# Fitting a minibinder to a PilZ domain, swap by swap

A proline sits in one of the strands of a PilZ domain-containing protein from Methylobacterium. Prolines are uncommon in strands, and this one presents its nonpolar ring to a 94-residue helical minibinder.

The target sequence: MNERRIDERRRKDEAGLIAIDEHTTLPCIIYDISASGVRLILPETALVPDTFILHSACIEGIEVCRVVWRSDETIGATFSRTAA

The starting binder: SRKEALIRGSARWLRKWRRGERSASQVKAYLESIYIGAEVDEDYEALAEIVAMAEDEPDFIDQLLRRLGRAAARTRSRRLKRFFRYLHRRYGRR

This is the structural model for those sequences.
């Protein structure tokens, strides 16, 4: 576990969609979310590219995410922040 | 293919839920993500395939339909209600 200092993580267990391309999504669970990133649960994490787009009602619009780590069924990802 | 691997993985994962290895909220969220994905992709076949792959597990089918039925009864979404009726007609015991 890489979240030793969790102060803004909020448990969600909400539906999410990972967009692979215009015609392909991968369903997932948003396990929790913070200002900097997200943990996702899905059956086959190897199918998720290192950079992906995440859709969810709990995220206004979309987020570009970068995988930080993955296990068999869990992905820890950070939001790609655009430098000002 | 990626779709086929996702379907098989999802079926194993829902069986893990029956064994107590996933919480009810997690199963609900995942099934919701499949519905939403099916509407985005205009393809409900993945969820129907998951149910078909577990067809020799009648307790799983009954529990899945019961949970989906509760969700369909509480939602305003006409698409979710129609999808539940489809699954119930096809796999339900009435």
């Amino acid at each position: 576990m890489n979240e030793r200092r969790i102060d803004e993580r909020r448990r969600k267990d909400e539906a999410g969609l990972i967009a692979i391309d215009e015609h392909t999504t991968l369903p997932c669970i948003i396990y929790d979310i913070s200002a900097s990133g997200v943990r996702l649960i899905l059956p086959e994490t190897a199918l998720v590219p290192d950079t992906f787009i995440l859709h969810s009602a709990c995220i206004e619009g979309i987020e570009v995410c970068r995988v930080v780590w993955r296990s068999d069924e869990t992905i820890g990802a950070t939001f790609s922040r655009t430098a000002a | 293919s990626r779709k086929e691997a996702l379907i098989r993985g999802s079926a194993r994962w829902l069986r893990k839920w029956r064994r107590g290895e996933r919480s009810a909220s997690q199963v609900k969220a995942y099934l919701e993500s499949i519905y939403i994905g099916a509407e985005v992709d205009e393809d409900y076949e993945a969820l129907a395939e998951i149910v078909a792959m577990a067809e020799d597990e009648p307790d799983f089918i009954d529990q899945l339909l019961r949970r989906l039925g509760r969700a369909a009864a509480r939602t305003r979404s006409r698409r979710l209600k129609r999808f539940f009726r489809y699954l119930h007609r096809r796999y339900g015991r009435r």

All structures and outcomes here are computed rather than measured, so read every effect on binding as a prediction.

That proline is the target's Pro27, and at the start the binder's Leu6, Tyr30, Ser33 and Ile34 gather around it. Nearby, the binder's Trp13 lies against the target's Ile29, Ile41 and Pro43. Each step below alters the working design, meaning the best version so far, and is judged against it.

## Step 1: K16S

One would expect the K16S variant to bind the target more tightly than the starting design. Lys16, in the binder's first helix, forms a salt bridge with the target's Glu73, whereas serine makes no lasting contact.

Losing a salt bridge does not explain a gain. The binder's Trp13 and Arg22 also engage Glu73, so the lysine may be redundant. K16S enters the working design.

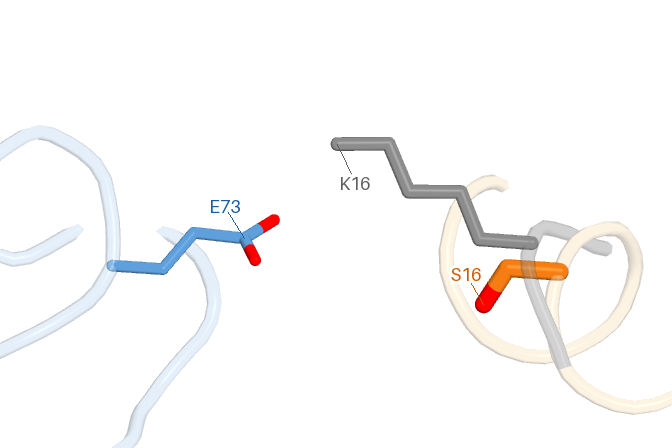
K16S beside the target's Glu73, with the old side chain in gray, the new one in orange and target residues in blue. Here and below, any dashes link polar atoms that lie close in one sampled model; the discussion ignores those that don't recur across predictions.

## Step 2: R8V

Applied to this binder, R8V is predicted to be detrimental to binding. Neither arginine nor valine at this first-helix position holds a steady contact with the target, although the binder's Arg2 gains one with the target's Ile20.

The cost may lie within the binder, since valine branches close to the backbone and suits helices less well than arginine does. Arg8 stays.

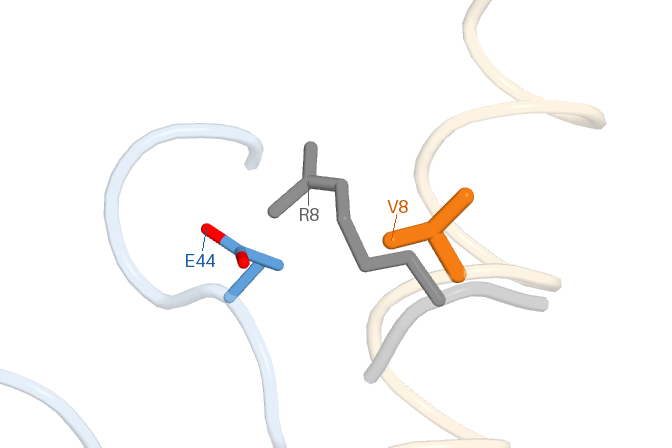
R8V, shown with the target's Glu44.

## Step 3: R2E

Swapped into the working design, R2E impairs predicted binding. Arg2, at the beginning of the binder's first helix, grazes the target's Ile20, Asp21, Thr24 and Leu47. Glutamate retains only the faint contact with Leu47.

A shorter side chain has less reach, and a negative charge may be unwelcome near Asp21. The swap is dropped.

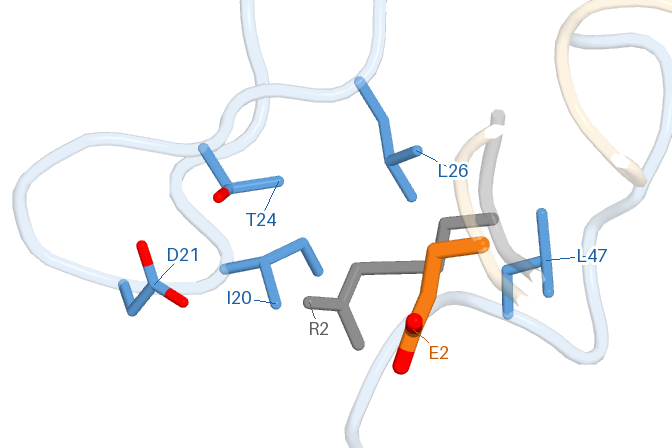
R2E with the target's Ile20, Asp21, Thr24, Leu26 and Leu47.

## Step 4: R12G/A29P

R12G/A29P is expected to weaken binding. The binder's Arg12 forms salt bridges with the target's Glu44 and Glu73 and a hydrogen bond to the backbone of Pro43, all of which glycine gives up. In the second helix, Pro29 keeps alanine's contacts with the target's Glu14 and Ile29 and adds Asp13, but the binder's Ser25 loses its hydrogen bond to that aspartate.

Glycine and proline both tend to destabilize helices, so either swap could be responsible. Neither is kept.

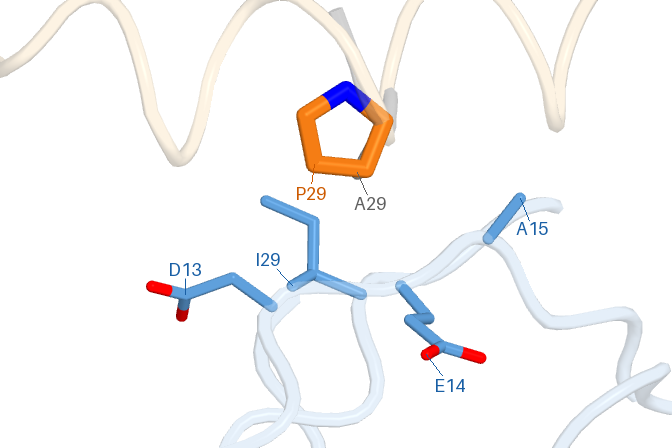
A29P with the target's Asp13, Glu14, Ala15 and Ile29.

## Step 5: S33W

S33W is computed to be strongly unfavorable for binding. Ser33, in the binder's second helix, nestles against the target's Ala15 and Pro27. With tryptophan there, the binder cannot be placed reliably on the target, so its new contacts are unknown.

The likely trouble is size: a double ring would need much more room where helix and strands come close. The working design is unchanged.

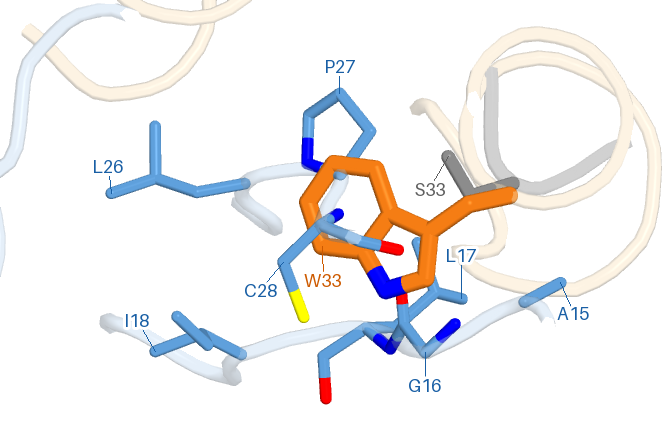
S33W laid onto the earlier design's pose, among target residues including Ala15, Leu17, Pro27 and Cys28.

## Step 6: R8Y

The modelled grip of the R8Y variant on the target loosens. Like arginine, tyrosine finds no stable partner on the target. The binder's Asp41 gains a hydrogen bond to the backbone of the target's Thr24, which does not account for a loss.

As with valine, a less polar residue with a weaker preference for helices may serve the binder's own fold less well. Arg8 is retained.

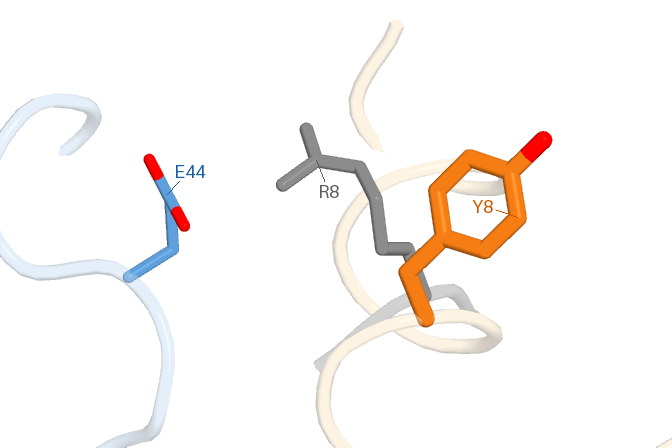
R8Y, shown with the target's Glu44.

## Step 7: S33A

One would expect the S33A variant to bind far more tightly than the working design. Alanine touches the same target residues as serine, Ala15 and Pro27, so the difference probably lies in the chemistry of the contact.

Both partners are nonpolar. Removing serine's hydroxyl plausibly avoids the cost of burying a polar group, while leaving a methyl to fill the space. Alanine also favors helices. S33A joins K16S in the working design.

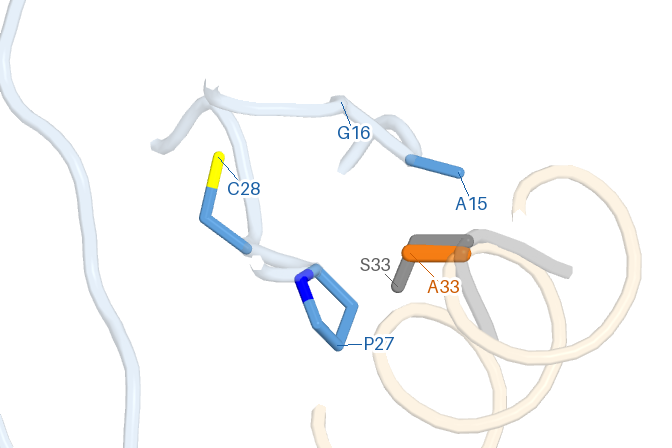
S33A with the target's Ala15, Gly16, Pro27 and Cys28.

## Step 8: W13F

In this binder, W13F is predicted to be highly detrimental to binding. From the first helix, Trp13 spans the target's Ile29, Ile41, Leu42, Pro43 and Glu73, and donates a hydrogen bond to Glu73. Phenylalanine reaches only Ile29.

Contacts shift elsewhere too: the binder's Arg12 gains a salt bridge to the target's Glu44, while its Arg2 and Val40 let go of the target's Thr25. Aromatic character alone seems insufficient, as phenylalanine lacks both tryptophan's breadth and its ring NH. Trp13 stays.

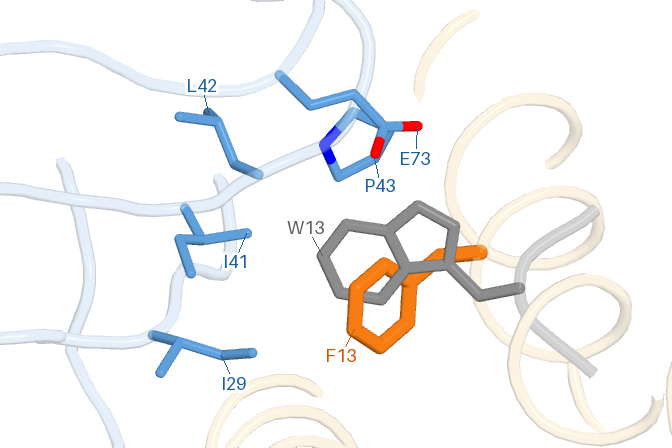
W13F with the target's Ile29, Ile41, Leu42, Pro43 and Glu73.

## Step 9: E32I/I34E

Introduced into the working design, E32I/I34E severely impairs predicted binding. Beforehand, the binder's Glu32 rests on the target's Ala15 and its Ile34 on the target's Pro27. Afterward, the modelled complex is too uncertain for contacts to be read.

The pair trades the places of a charged and a hydrophobic side chain on the second helix. A carboxylate facing the proline ring is a reasonable suspect, but neither swap is tested alone. Both are discarded.

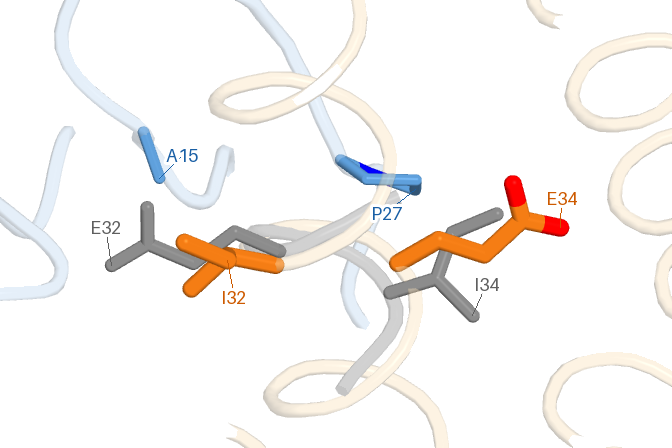
E32I/I34E with the target's Ala15 and Pro27.

## Step 10: A38L

A38L is expected to weaken binding greatly. Position 38 lies in a binder loop, and neither side chain there settles against the target. Yet the binder's Glu32, Val40 and Arg67 lose their contacts with the target's Ala15, Thr25 and Asp13, respectively, while its Arg12 gains a salt bridge to the target's Glu44.

Such scattered changes suggest that the larger leucine disturbs how the binder's helices sit together. Ala38 remains.

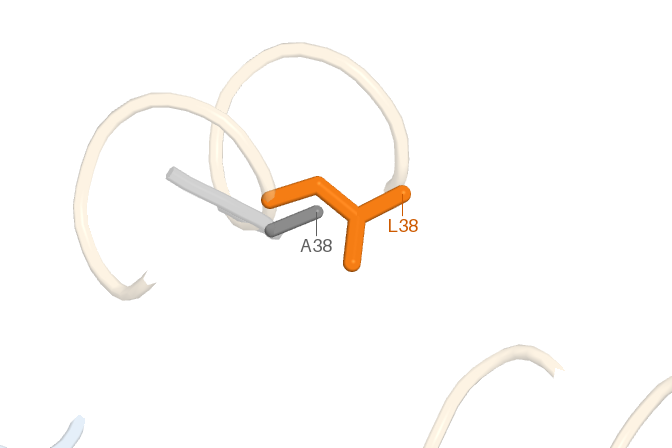
A38L, with no target residue close enough to be drawn.

## Step 11: A33G/R67N

A33G/R67N is modelled as unfavorable for binding. Where the binder's Ala33 sits snugly on the target's Ala15 and Pro27, glycine only skims them and Leu17. In the fourth helix, replacing Arg67 with asparagine removes a hydrogen bond to the backbone of the target's Asp13. The binder's Val40 also leaves the target's Thr25.

Each swap takes something from the interface, so the blame cannot be divided. Neither goes forward.

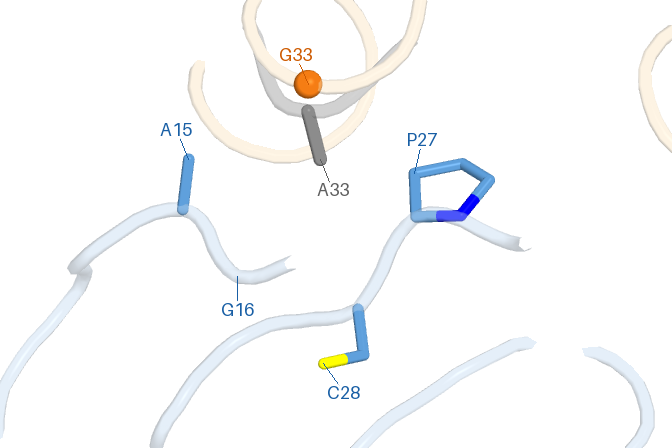
A33G with the target's Ala15, Gly16, Pro27 and Cys28.

## Step 12: Y30F/I36L

The predicted grip of the Y30F/I36L variant loosens sharply. In the binder's second helix, Phe30 keeps tyrosine's contacts with the target's Pro27, Ile29 and Pro43 and adds Cys28. The binder's Leu36 settles onto the target's Leu17, which isoleucine only brushes.

Further packing appears elsewhere, but the binder's Trp13 loses its packing against the target's Leu42 and Glu73, and its Arg2 loses a hydrogen bond to the backbone of the target's Thr25. Those losses may outweigh the gains, though they cannot be traced to one swap. The pair is set aside.

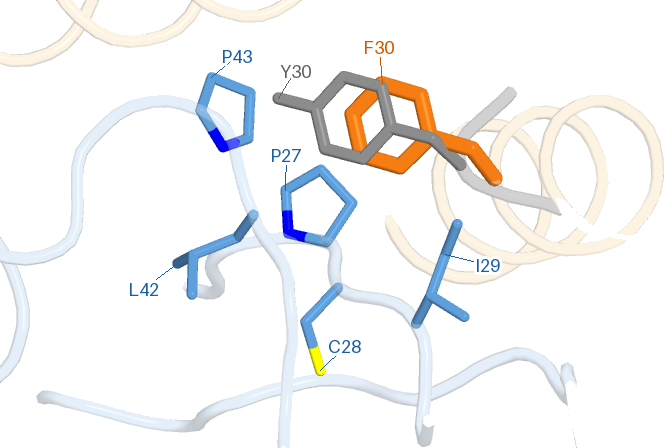
Y30F with the target's Pro27, Cys28, Ile29, Leu42 and Pro43.

## Step 13: I36E/V40T

Compared with the working design, one would expect I36E/V40T to bind more tightly. The binder's Glu36, like isoleucine before it, only grazes the target's Ala15 and Leu17. In the following loop, Thr40 gives up valine's contacts with the target's His23 and Thr25. The binder's Asp41 loses its hydrogen bonds to Thr25, while its Ser25 gains packing against the target's Asp13.

These contacts do not readily explain the improvement. Polar side chains may simply suit this rim of the interface. Both swaps are carried forward and share the credit.

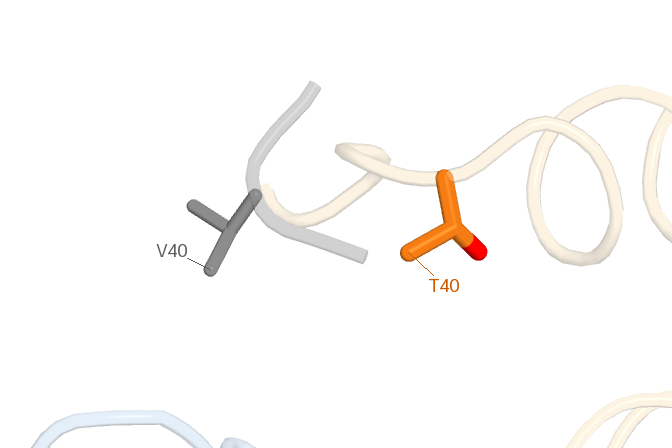
V40T, with the old binder laid onto the new pose and no target residue close enough to be drawn.

## Step 14: E36Y

Applied to the updated binder, E36Y is predicted to harm binding. Tyrosine lies against the target's Leu17, making a firmer contact than glutamate's light touch on Ala15 and Leu17.

The contacts alone leave the loss unexplained. Still, both leucine and tyrosine at binder position 36 reach Leu17 in variants that fare worse, which suggests that covering it offers little. Glu36 stays.

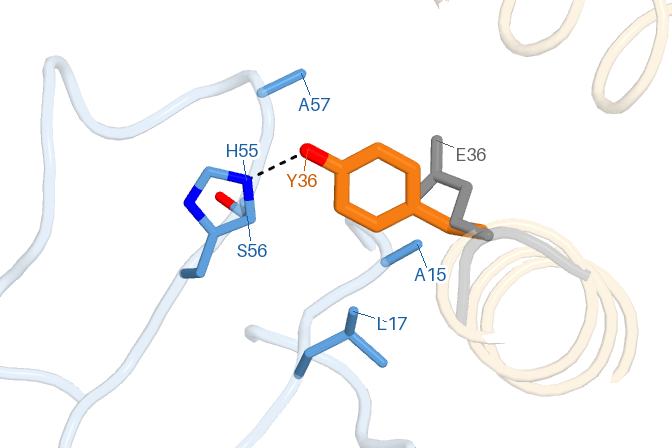
E36Y with the target's Ala15, Leu17, His55, Ser56 and Ala57.

## Step 15: A33S

Swapped into the working design, A33S greatly impairs computed binding. Serine still meets the target's Ala15 and Pro27, and it adds a hydrogen bond to the backbone of Cys28. Meanwhile, the binder's Ser25 and Arg67 lose their hold on the target's Asp13.

This reversal supports step 7 in a different background. The new hydrogen bond apparently fails to repay the cost of taking a hydroxyl out of water and fitting it into a tight space. Ala33 is retained.

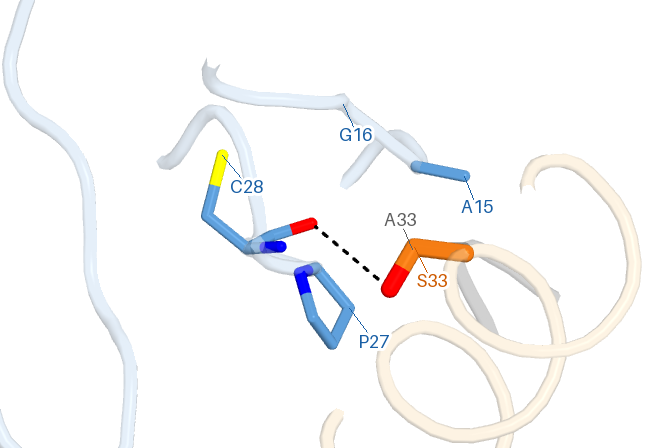
A33S with the target's Ala15, Gly16, Pro27 and Cys28.

## Step 16: R67H

R67H is expected to weaken binding. Arg67 reaches from the binder's fourth helix to hydrogen-bond with the backbone of the target's Asp13. Histidine makes no persistent contact, and the binder's Ser25 loses its packing against the same aspartate.

Histidine, like asparagine in step 11, is probably too short to cross the gap, and it is mostly uncharged near an acidic stretch of the target. Arg67 stays.

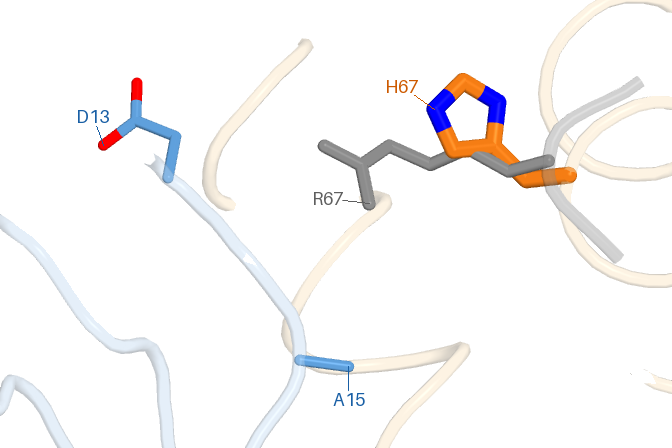
R67H with the target's Asp13 and Ala15.

## Step 17: Y30I

Y30I is predicted to be unfavorable for binding. Isoleucine preserves this second-helix position's contacts with the target's Pro27 and Ile29 and picks up Cys28, but no longer reaches Pro43.

Tyrosine's span between the two prolines may be useful. It may not be the whole story, because phenylalanine covers that span in step 12 and the variant, which also carries I36L, fares poorly. Tyr30 remains.

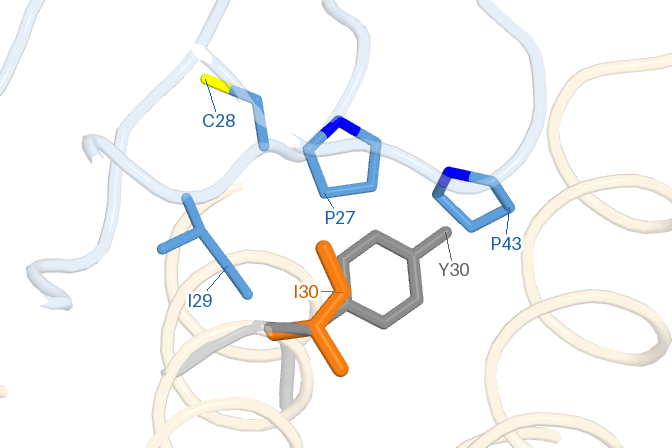
Y30I with the target's Pro27, Cys28, Ile29 and Pro43.

## Step 18: R8E/A29I

The modelled grip of the R8E/A29I variant neither tightens nor loosens appreciably. Binder position 8 still has no steady partner. Isoleucine at binder position 29 keeps alanine's contacts with the target's Asp13, Glu14 and Ile29 and adds Ala15, but the binder's Ser25 and Arg67 disengage from Asp13.

Gains and losses may cancel, or both swaps may be mild. With no clear advantage, neither is adopted.

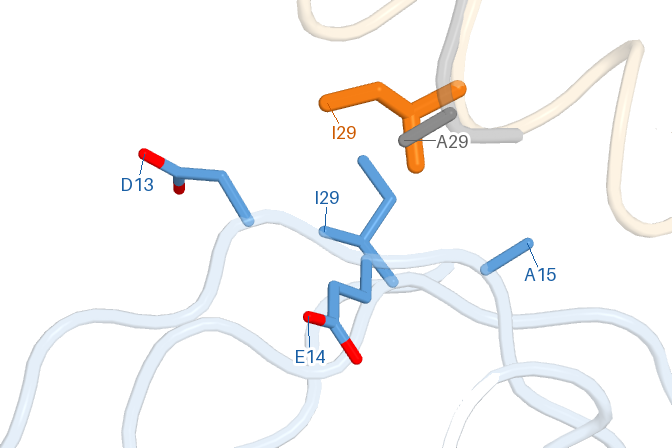
A29I with the target's Asp13, Glu14, Ala15 and Ile29.

## Step 19: A33G/E39K

One would expect A33G/E39K to bind far more weakly than the working design. Glycine again trades alanine's close fit for glancing contact with the target's Ala15, Leu17 and Pro27. Binder loop position 39 holds no steady contact with either charge. The binder's Gln26 gains contact with the target's Ile41, while its Ser25 loses packing against the target's Asp13.

The missing methyl probably contributes, but glycine is never tested alone and the charge reversal could matter too. Both swaps are dropped.

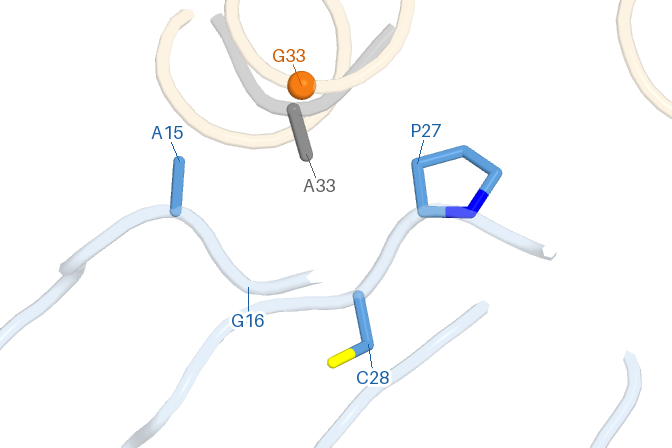
A33G, shown beside the target's Ala15, Gly16, Pro27 and Cys28.

## The result: K16S/S33A/I36E/V40T

The best design overall carries K16S/S33A/I36E/V40T. It is predicted to bind far better than the start, and its interface is modelled with confidence.

The final sequence: SRKEALIRGSARWLRSWRRGERSASQVKAYLEAIYEGAETDEDYEALAEIVAMAEDEPDFIDQLLRRLGRAAARTRSRRLKRFFRYLHRRYGRR

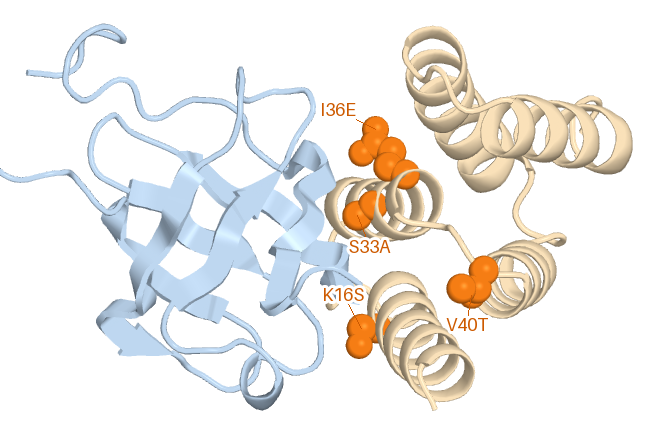
The whole final complex, with the target in pale blue, the binder in pale orange and the side chains that differ from the start as orange spheres.

## What this target wants from a binder

The predictions favor a closely fitted, largely nonpolar center. Binder position 33 does best with alanine against the target's Ala15 and Pro27. Position 13 calls for tryptophan, broad enough to cover the target's Ile29, Ile41, Leu42 and Pro43 while hydrogen-bonding to Glu73. The binder's Tyr30 bridges the two prolines, and its Leu6 and Ile34 complete the packing around Pro27, although neither of those two is tested alone.

Around that center, the predictions favor long arginines: the binder's Arg2 reaching the backbone of the target's Thr25, and its Arg67 reaching that of Asp13. The binder's Arg12 and Arg22 pair with the target's Glu73, though serine does better than a further positive charge at position 16. At the rim, the polar pair Glu36 and Thr40 is preferred to the original hydrophobic one.

The models argue against bulk or a hydroxyl at binder position 33, and probably glycine too. They also discourage a smaller ring at 13, isoleucine at 30, tyrosine at 36 and, less certainly, a charge at 34. Positions with no steady target contact need care as well, since leucine at 38 and valine or tyrosine at 8 all lower predicted binding.